Mutating a minibinder against a Spirochaetota HMA domain

The target was an HMA domain-containing protein from an unclassified member of the Spirochaetota, possibly a single domain of a longer chain. Its binding site, rich in lysine and arginine, ran along a helix and the following loop.

Target sequence: MGHCSGCDGNCSGESCDTHSHGDCGGCEDITLTIKNFSQEAGRASLKMLSRFTAVKKSRLSGNKLLFKLASPSEITRIKSFLKDKGIQLV

Starting binder: SFIEAAQEAILLPLIAAQRVRFRALKEKIEKGGADYDEFENVNDDFKDRVAANGISQKVFEKNFDLVEPEADDVLKAIEAAKAAASN

This is the structural model for those sequences.
């Protein structure tokens, strides 16, 4: 049985390692492709994702919107919000 | 509800502090010192602080418009800086 001591160096520091560690350890990596990409669409998408606390590490790579999602059930609502605001998703 | 009102009372000071952070970040970008990575980090830190206080997604979304203009200004500043550097 491993101890939860790797990250912080304490014998019993903050609970961490397993699947709940640090950078959204249980998060799903999401890639969405923006159809008819423009700088404005990309900027708007990043701004729209800022409203979701379950979304982390959001960024653009070409015409792709990349982020980590801690709450998989939110993906449908996120896509709907983006589409409602005029973001065309593939 | 009482719980949502309590959450808002905690959230509003966090939003006020975040508006200050976004304004400082915008200024840093205009001086050439920041990019999307720093925006992502500042924004993620905000989400961590919100979550650490037990504030629901519903309450957060309801109040996000209070900080959205500053976030948008940061993103616009980054795009302007990148466009200037490309030419």

The 87-residue binder met this site with its second and third helices. All structures and binding effects were computed, not measured. Each variant was compared with the template, the best design up to that point.

The first variant changed Glu40 to Asn in the binder's second helix. The predicted verdict was a loss. Glutamate had hydrogen-bonded to the backbone of target Lys57 and Ser58, whereas the shorter asparagine kept only the Ser58 bond, still resting against Lys57. Binder Asn43 also lost its bond to target Ser50. Giving up a negative charge beside a basic loop may have contributed.

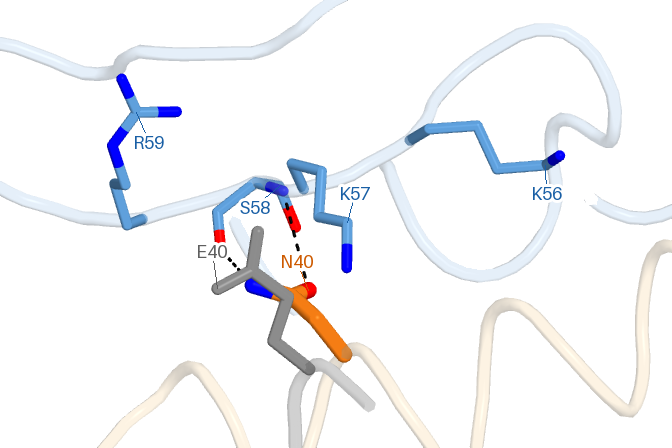
Glu40 to Asn beside target Lys57 and Ser58, with the old side chain gray, the new one orange and target residues blue. The close-ups each come from a single predicted structure, whose polar contacts are dashed; the text goes by what most predictions agree on, which may be fewer bonds.

With Leu75 changed to Lys in the third helix, the target was predicted to be held far more weakly. Leucine had nestled against target Arg43, Leu46 and Lys47, but lysine only grazed Lys47 and Ser50. The long carbon stems of basic residues can cradle a hydrophobic group, while their charged tips probably repelled the new lysine.

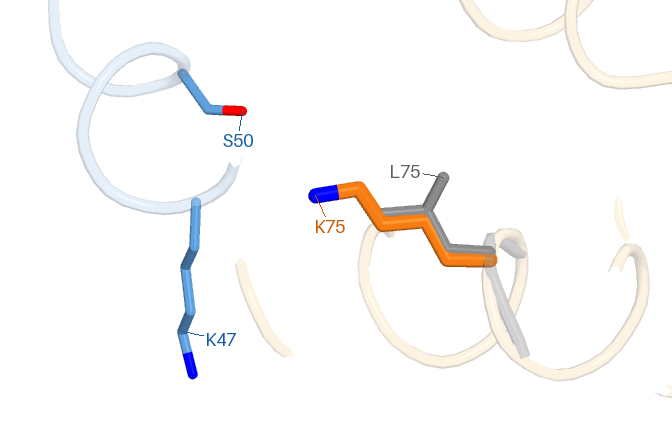
Leu75 to Lys near target Lys47 and Ser50, with the old binder overlaid on the new pose.

Predicted binding after Phe60 to Gln, also in the third helix, was greatly reduced. The ring had lain against target Arg51 and Thr53, and with glutamine no reliable binding arrangement emerged. This suggested that the broad nonpolar face was an anchor, though the new contacts could not be read.

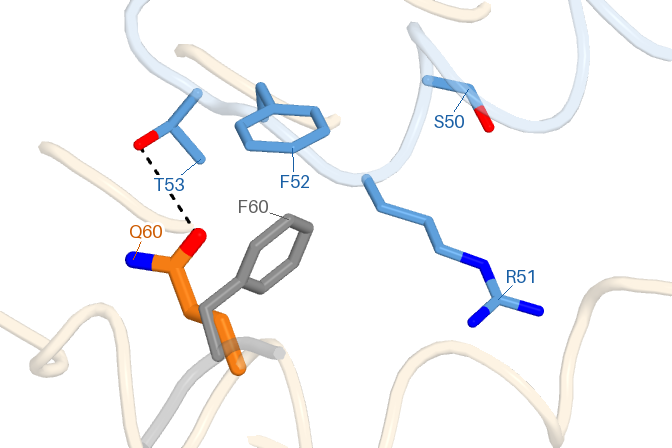
Phe60 to Gln near target Arg51 and Thr53.

Leu75 to Ile was assessed next, and the computed verdict was neutral. Isoleucine touched only Arg43 of leucine's target partners. Meanwhile, binder Tyr36 gained contacts with target Ser58 and Arg59, and binder Glu40 lost its backbone bonds. Set beside the lysine variant, this implied that hydrophobic character mattered more here than exact shape.

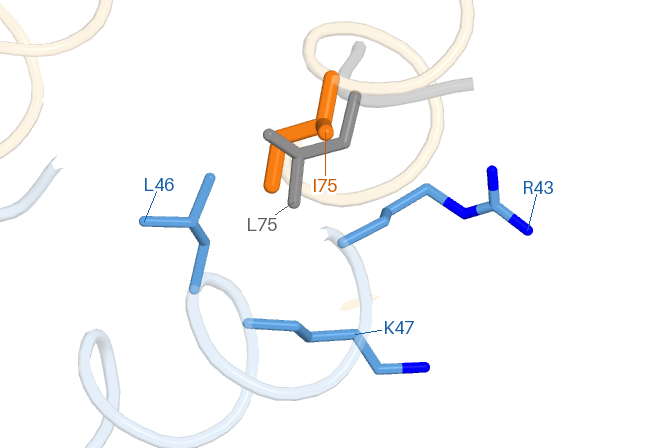
Leu75 to Ile beside target Arg43, Leu46 and Lys47.

Changing Asp48 to Gln in the second helix was expected to leave the target held more weakly. Aspartate had formed a salt bridge with target Lys56, while uncharged glutamine found no lasting partner. The missing charge pair was the likely cost.

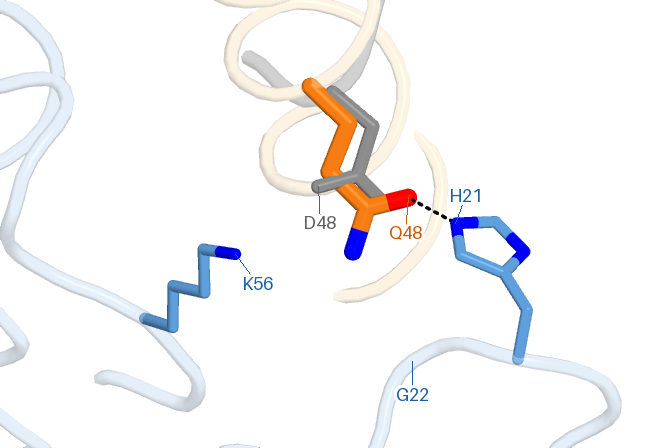
Asp48 to Gln near target Lys56, with His21 and Gly22 also drawn.

Modelled binding after Asp44 to Tyr, one turn earlier, was sharply reduced. Tyrosine kept aspartate's contact with target Lys56 but not its hydrogen bond to the Lys57 backbone. Farther away, binder Lys47 and Gln57 lost touch with target Phe52, and binder Glu61 approached the like-charged target Glu74. A bulky ring replacing a small acid seemed to unsettle the wider interface.

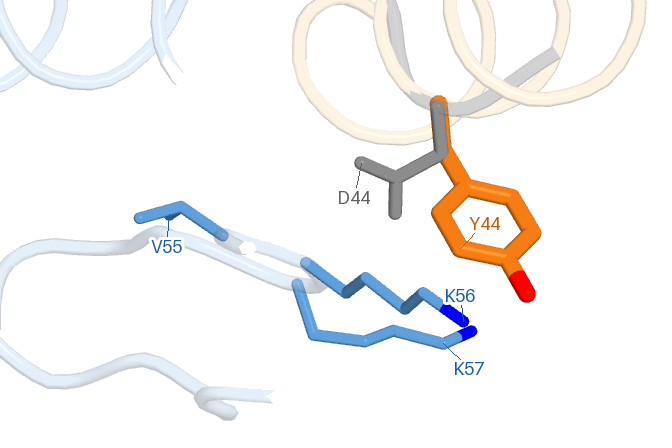
Asp44 to Tyr beside target Val55, Lys56 and Lys57.

For Asp72 to Trp in the third helix, the predicted verdict was a loss. Tryptophan spread across target Arg43, Ala44 and Lys47 but gave up aspartate's salt bridge to Lys47. The extra surface apparently could not repay the lost charge pair.

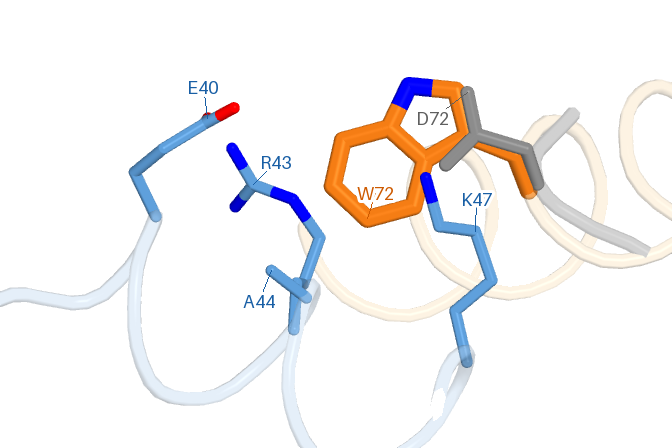
Asp72 to Trp beside target Arg43, Ala44 and Lys47.

With Gln57 changed to Asp in the same helix, the target was predicted to be held less tightly. Glutamine had bonded to the backbone of target Arg51 and Thr53 and leaned on Phe52. Aspartate retained contact only with Thr53, including a hydrogen bond. It is shorter and lacks an amide donor, which probably explained why an acid fared poorly even on this basic target.

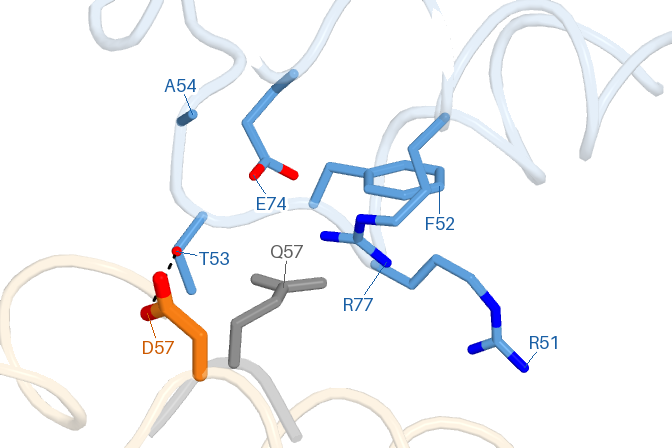
Gln57 to Asp near target Arg51, Phe52 and Thr53.

Computed binding after Phe64 to Leu, further along the third helix, was reduced. Leucine touched target Ser50 and Arg51 just as the ring had. Elsewhere, binder Glu40 lost its backbone bonds and binder Lys47 left target Phe52, while binder Tyr36 gained contacts. No clear cause stood out.

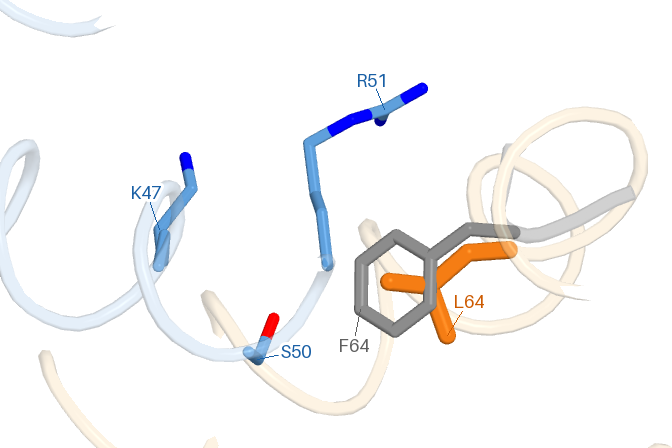
Phe64 to Leu beside target Ser50 and Arg51.

Phe64 to Asp followed, with a predicted verdict of neutral. Aspartate touched only target Arg51, and the losses elsewhere matched those with leucine, although binder Glu40 gained a salt bridge to target Arg59. That bridge, or an acid's attraction to the basic surroundings, may have compensated. A ring did not appear essential here.

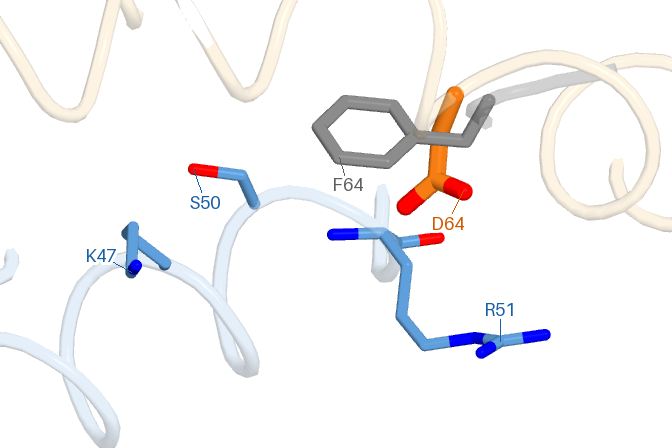
Phe64 to Asp near target Lys47, Ser50 and Arg51.

Changing the binder's Lys47 to Tyr in the second helix was expected to leave the target held far more weakly. Lysine had hydrogen-bonded to the backbone of target Leu49, Phe52 and Val55 while touching Ser50, Phe52 and Thr53. Tyrosine yielded no dependable model of the complex, perhaps because its rigid ring could not fit where the slender lysine had reached.

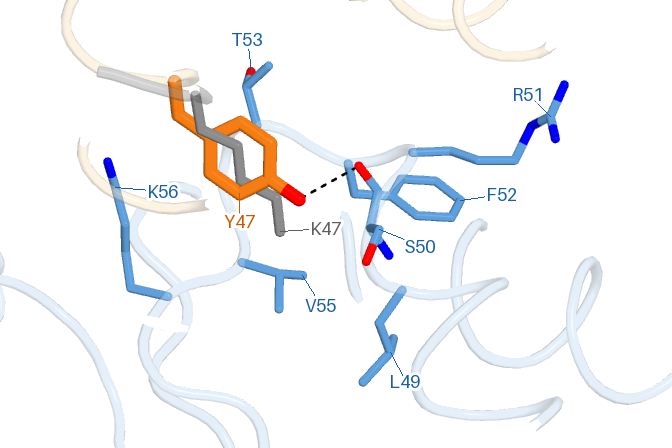
Binder Lys47 to Tyr beside the target stretch from Leu49 to Lys56.

Predicted binding after Ala71 to Leu in the third helix was improved, and this variant became the template. Alanine had made no consistent contact, whereas leucine reached target Lys47, plausibly covering its carbon stem. Binder Tyr36 also met target Arg59, which formed salt bridges with binder Asp37 and Glu40. These gains apparently outweighed the loss of Glu40's backbone bonds and of binder Gln57's contact with target Phe52.

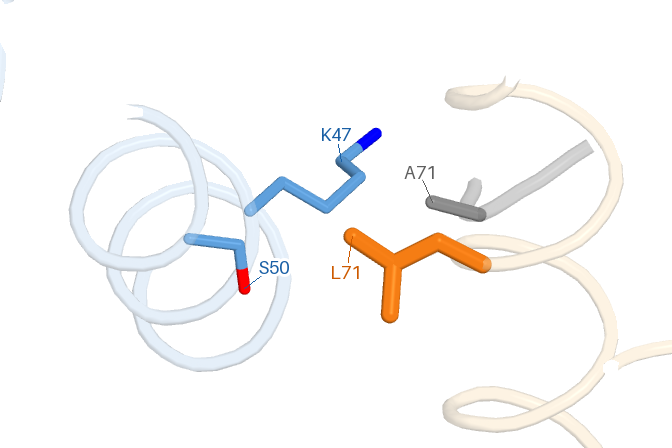
Ala71 to Leu beside target Lys47 and Ser50.

Tyr36 to His, in the second helix, was assessed on that template. The computed verdict was a gain, and the new template carried both mutations. Tyrosine had rested on target Leu46 and Arg59. Histidine left Leu46, kept Arg59 and hydrogen-bonded to the Ser58 backbone. The smaller, polar ring may have suited this exposed backbone better, even though binder Asn41 lost a bond to target Lys57.

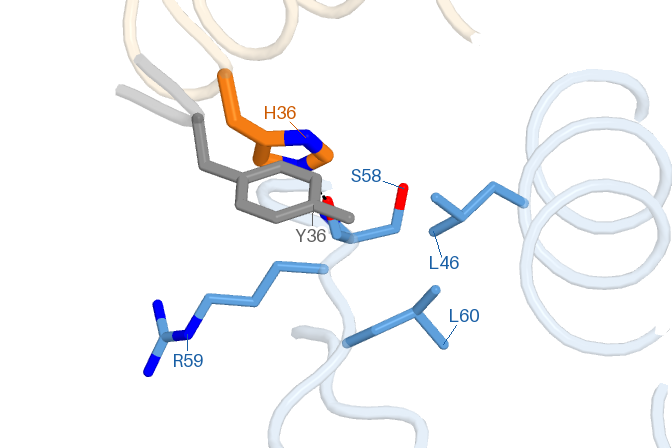
Tyr36 to His near target Leu46, Ser58 and Arg59.

With the binder's Lys47 changed to Val, the target was predicted to be held about equally tightly, so the template stayed. Valine gave up lysine's backbone bonds and touched target Thr53 and Lys56. Binder Asp44 gained a salt bridge to target Lys57, while binder Asn43 lost its bond to target Ser50. Tyrosine's problem may therefore have been bulk more than missing bonds, although it was tested on an earlier template.

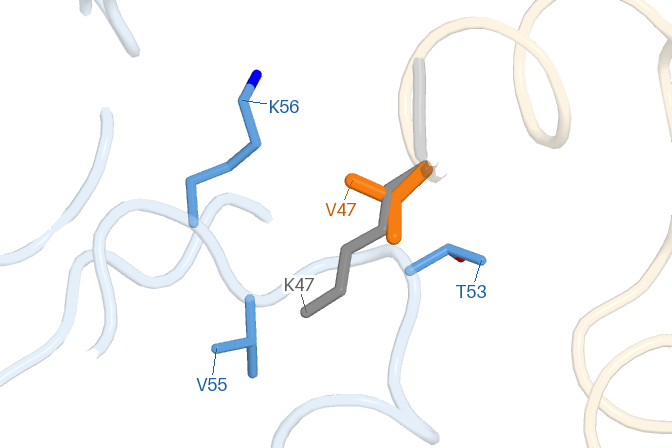
Binder Lys47 to Val near target Thr53 and Lys56, with the old binder overlaid on the new pose.

Modelled binding after Glu68 to Asp in the third helix was essentially unchanged, and the mutation was not kept. Both acids formed a salt bridge with target Lys47, which binder Leu75 now also touched. Charge seemed to matter more than length.

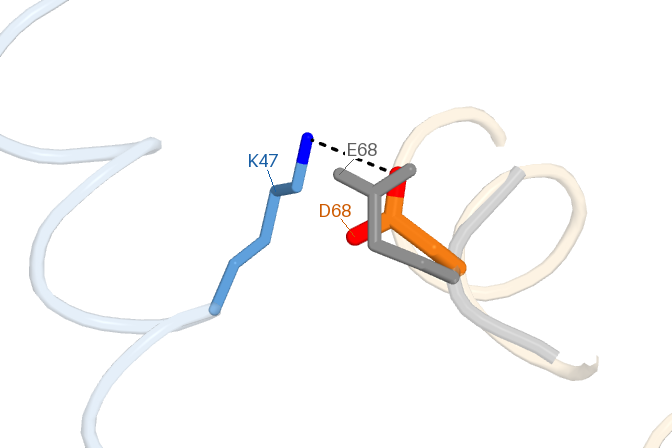
Glu68 to Asp beside target Lys47.

For Asn43 to Ser in the second helix, the predicted verdict was neutral, again leaving the template in place. Asparagine had hydrogen-bonded to target Ser50, which the shorter serine scarcely reached. That bond apparently contributed little.

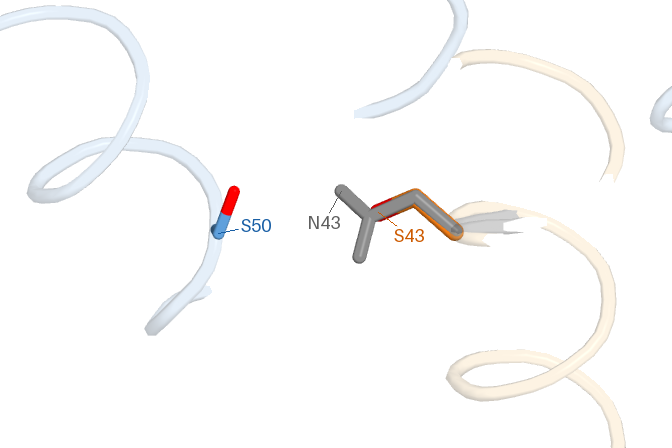
Asn43 to Ser near target Ser50, with the old binder overlaid on the new pose.

The best design combined Ala71 to Leu with Tyr36 to His. It had a confidently modelled interface and was predicted to bind far better than the starting binder.

Final binder: SFIEAAQEAILLPLIAAQRVRFRALKEKIEKGGADHDEFENVNDDFKDRVAANGISQKVFEKNFDLVEPELDDVLKAIEAAKAAASN

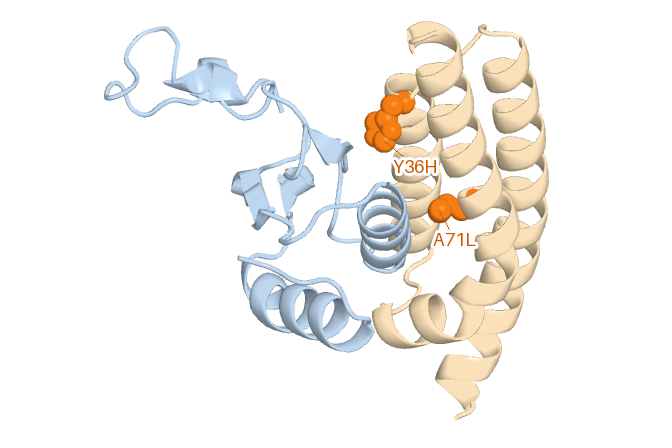
The final complex, with the target pale blue, the binder pale orange and the mutated side chains as orange spheres.

Overall, the predictions favored hydrophobic side chains against the target's basic helix: binder Phe60 on target Arg51 and Thr53, Leu71 on target Lys47, and leucine or isoleucine at 75 on target Arg43. Around these, they favored acids at binder positions 40, 44, 48 and 72, facing target Lys57, Lys56 and Lys47. Binder His36 and Gln57 supplied hydrogen bonds to the target's loop backbone. There was latitude for serine at binder position 43, valine at 47, aspartate at 64 and either acid at 68. The models disfavored lysine at 75, glutamine at 60, aspartate at 57, leucine at 64, neutral amides at 40 and 48, and bulky aromatic rings at 44, 47 and 72.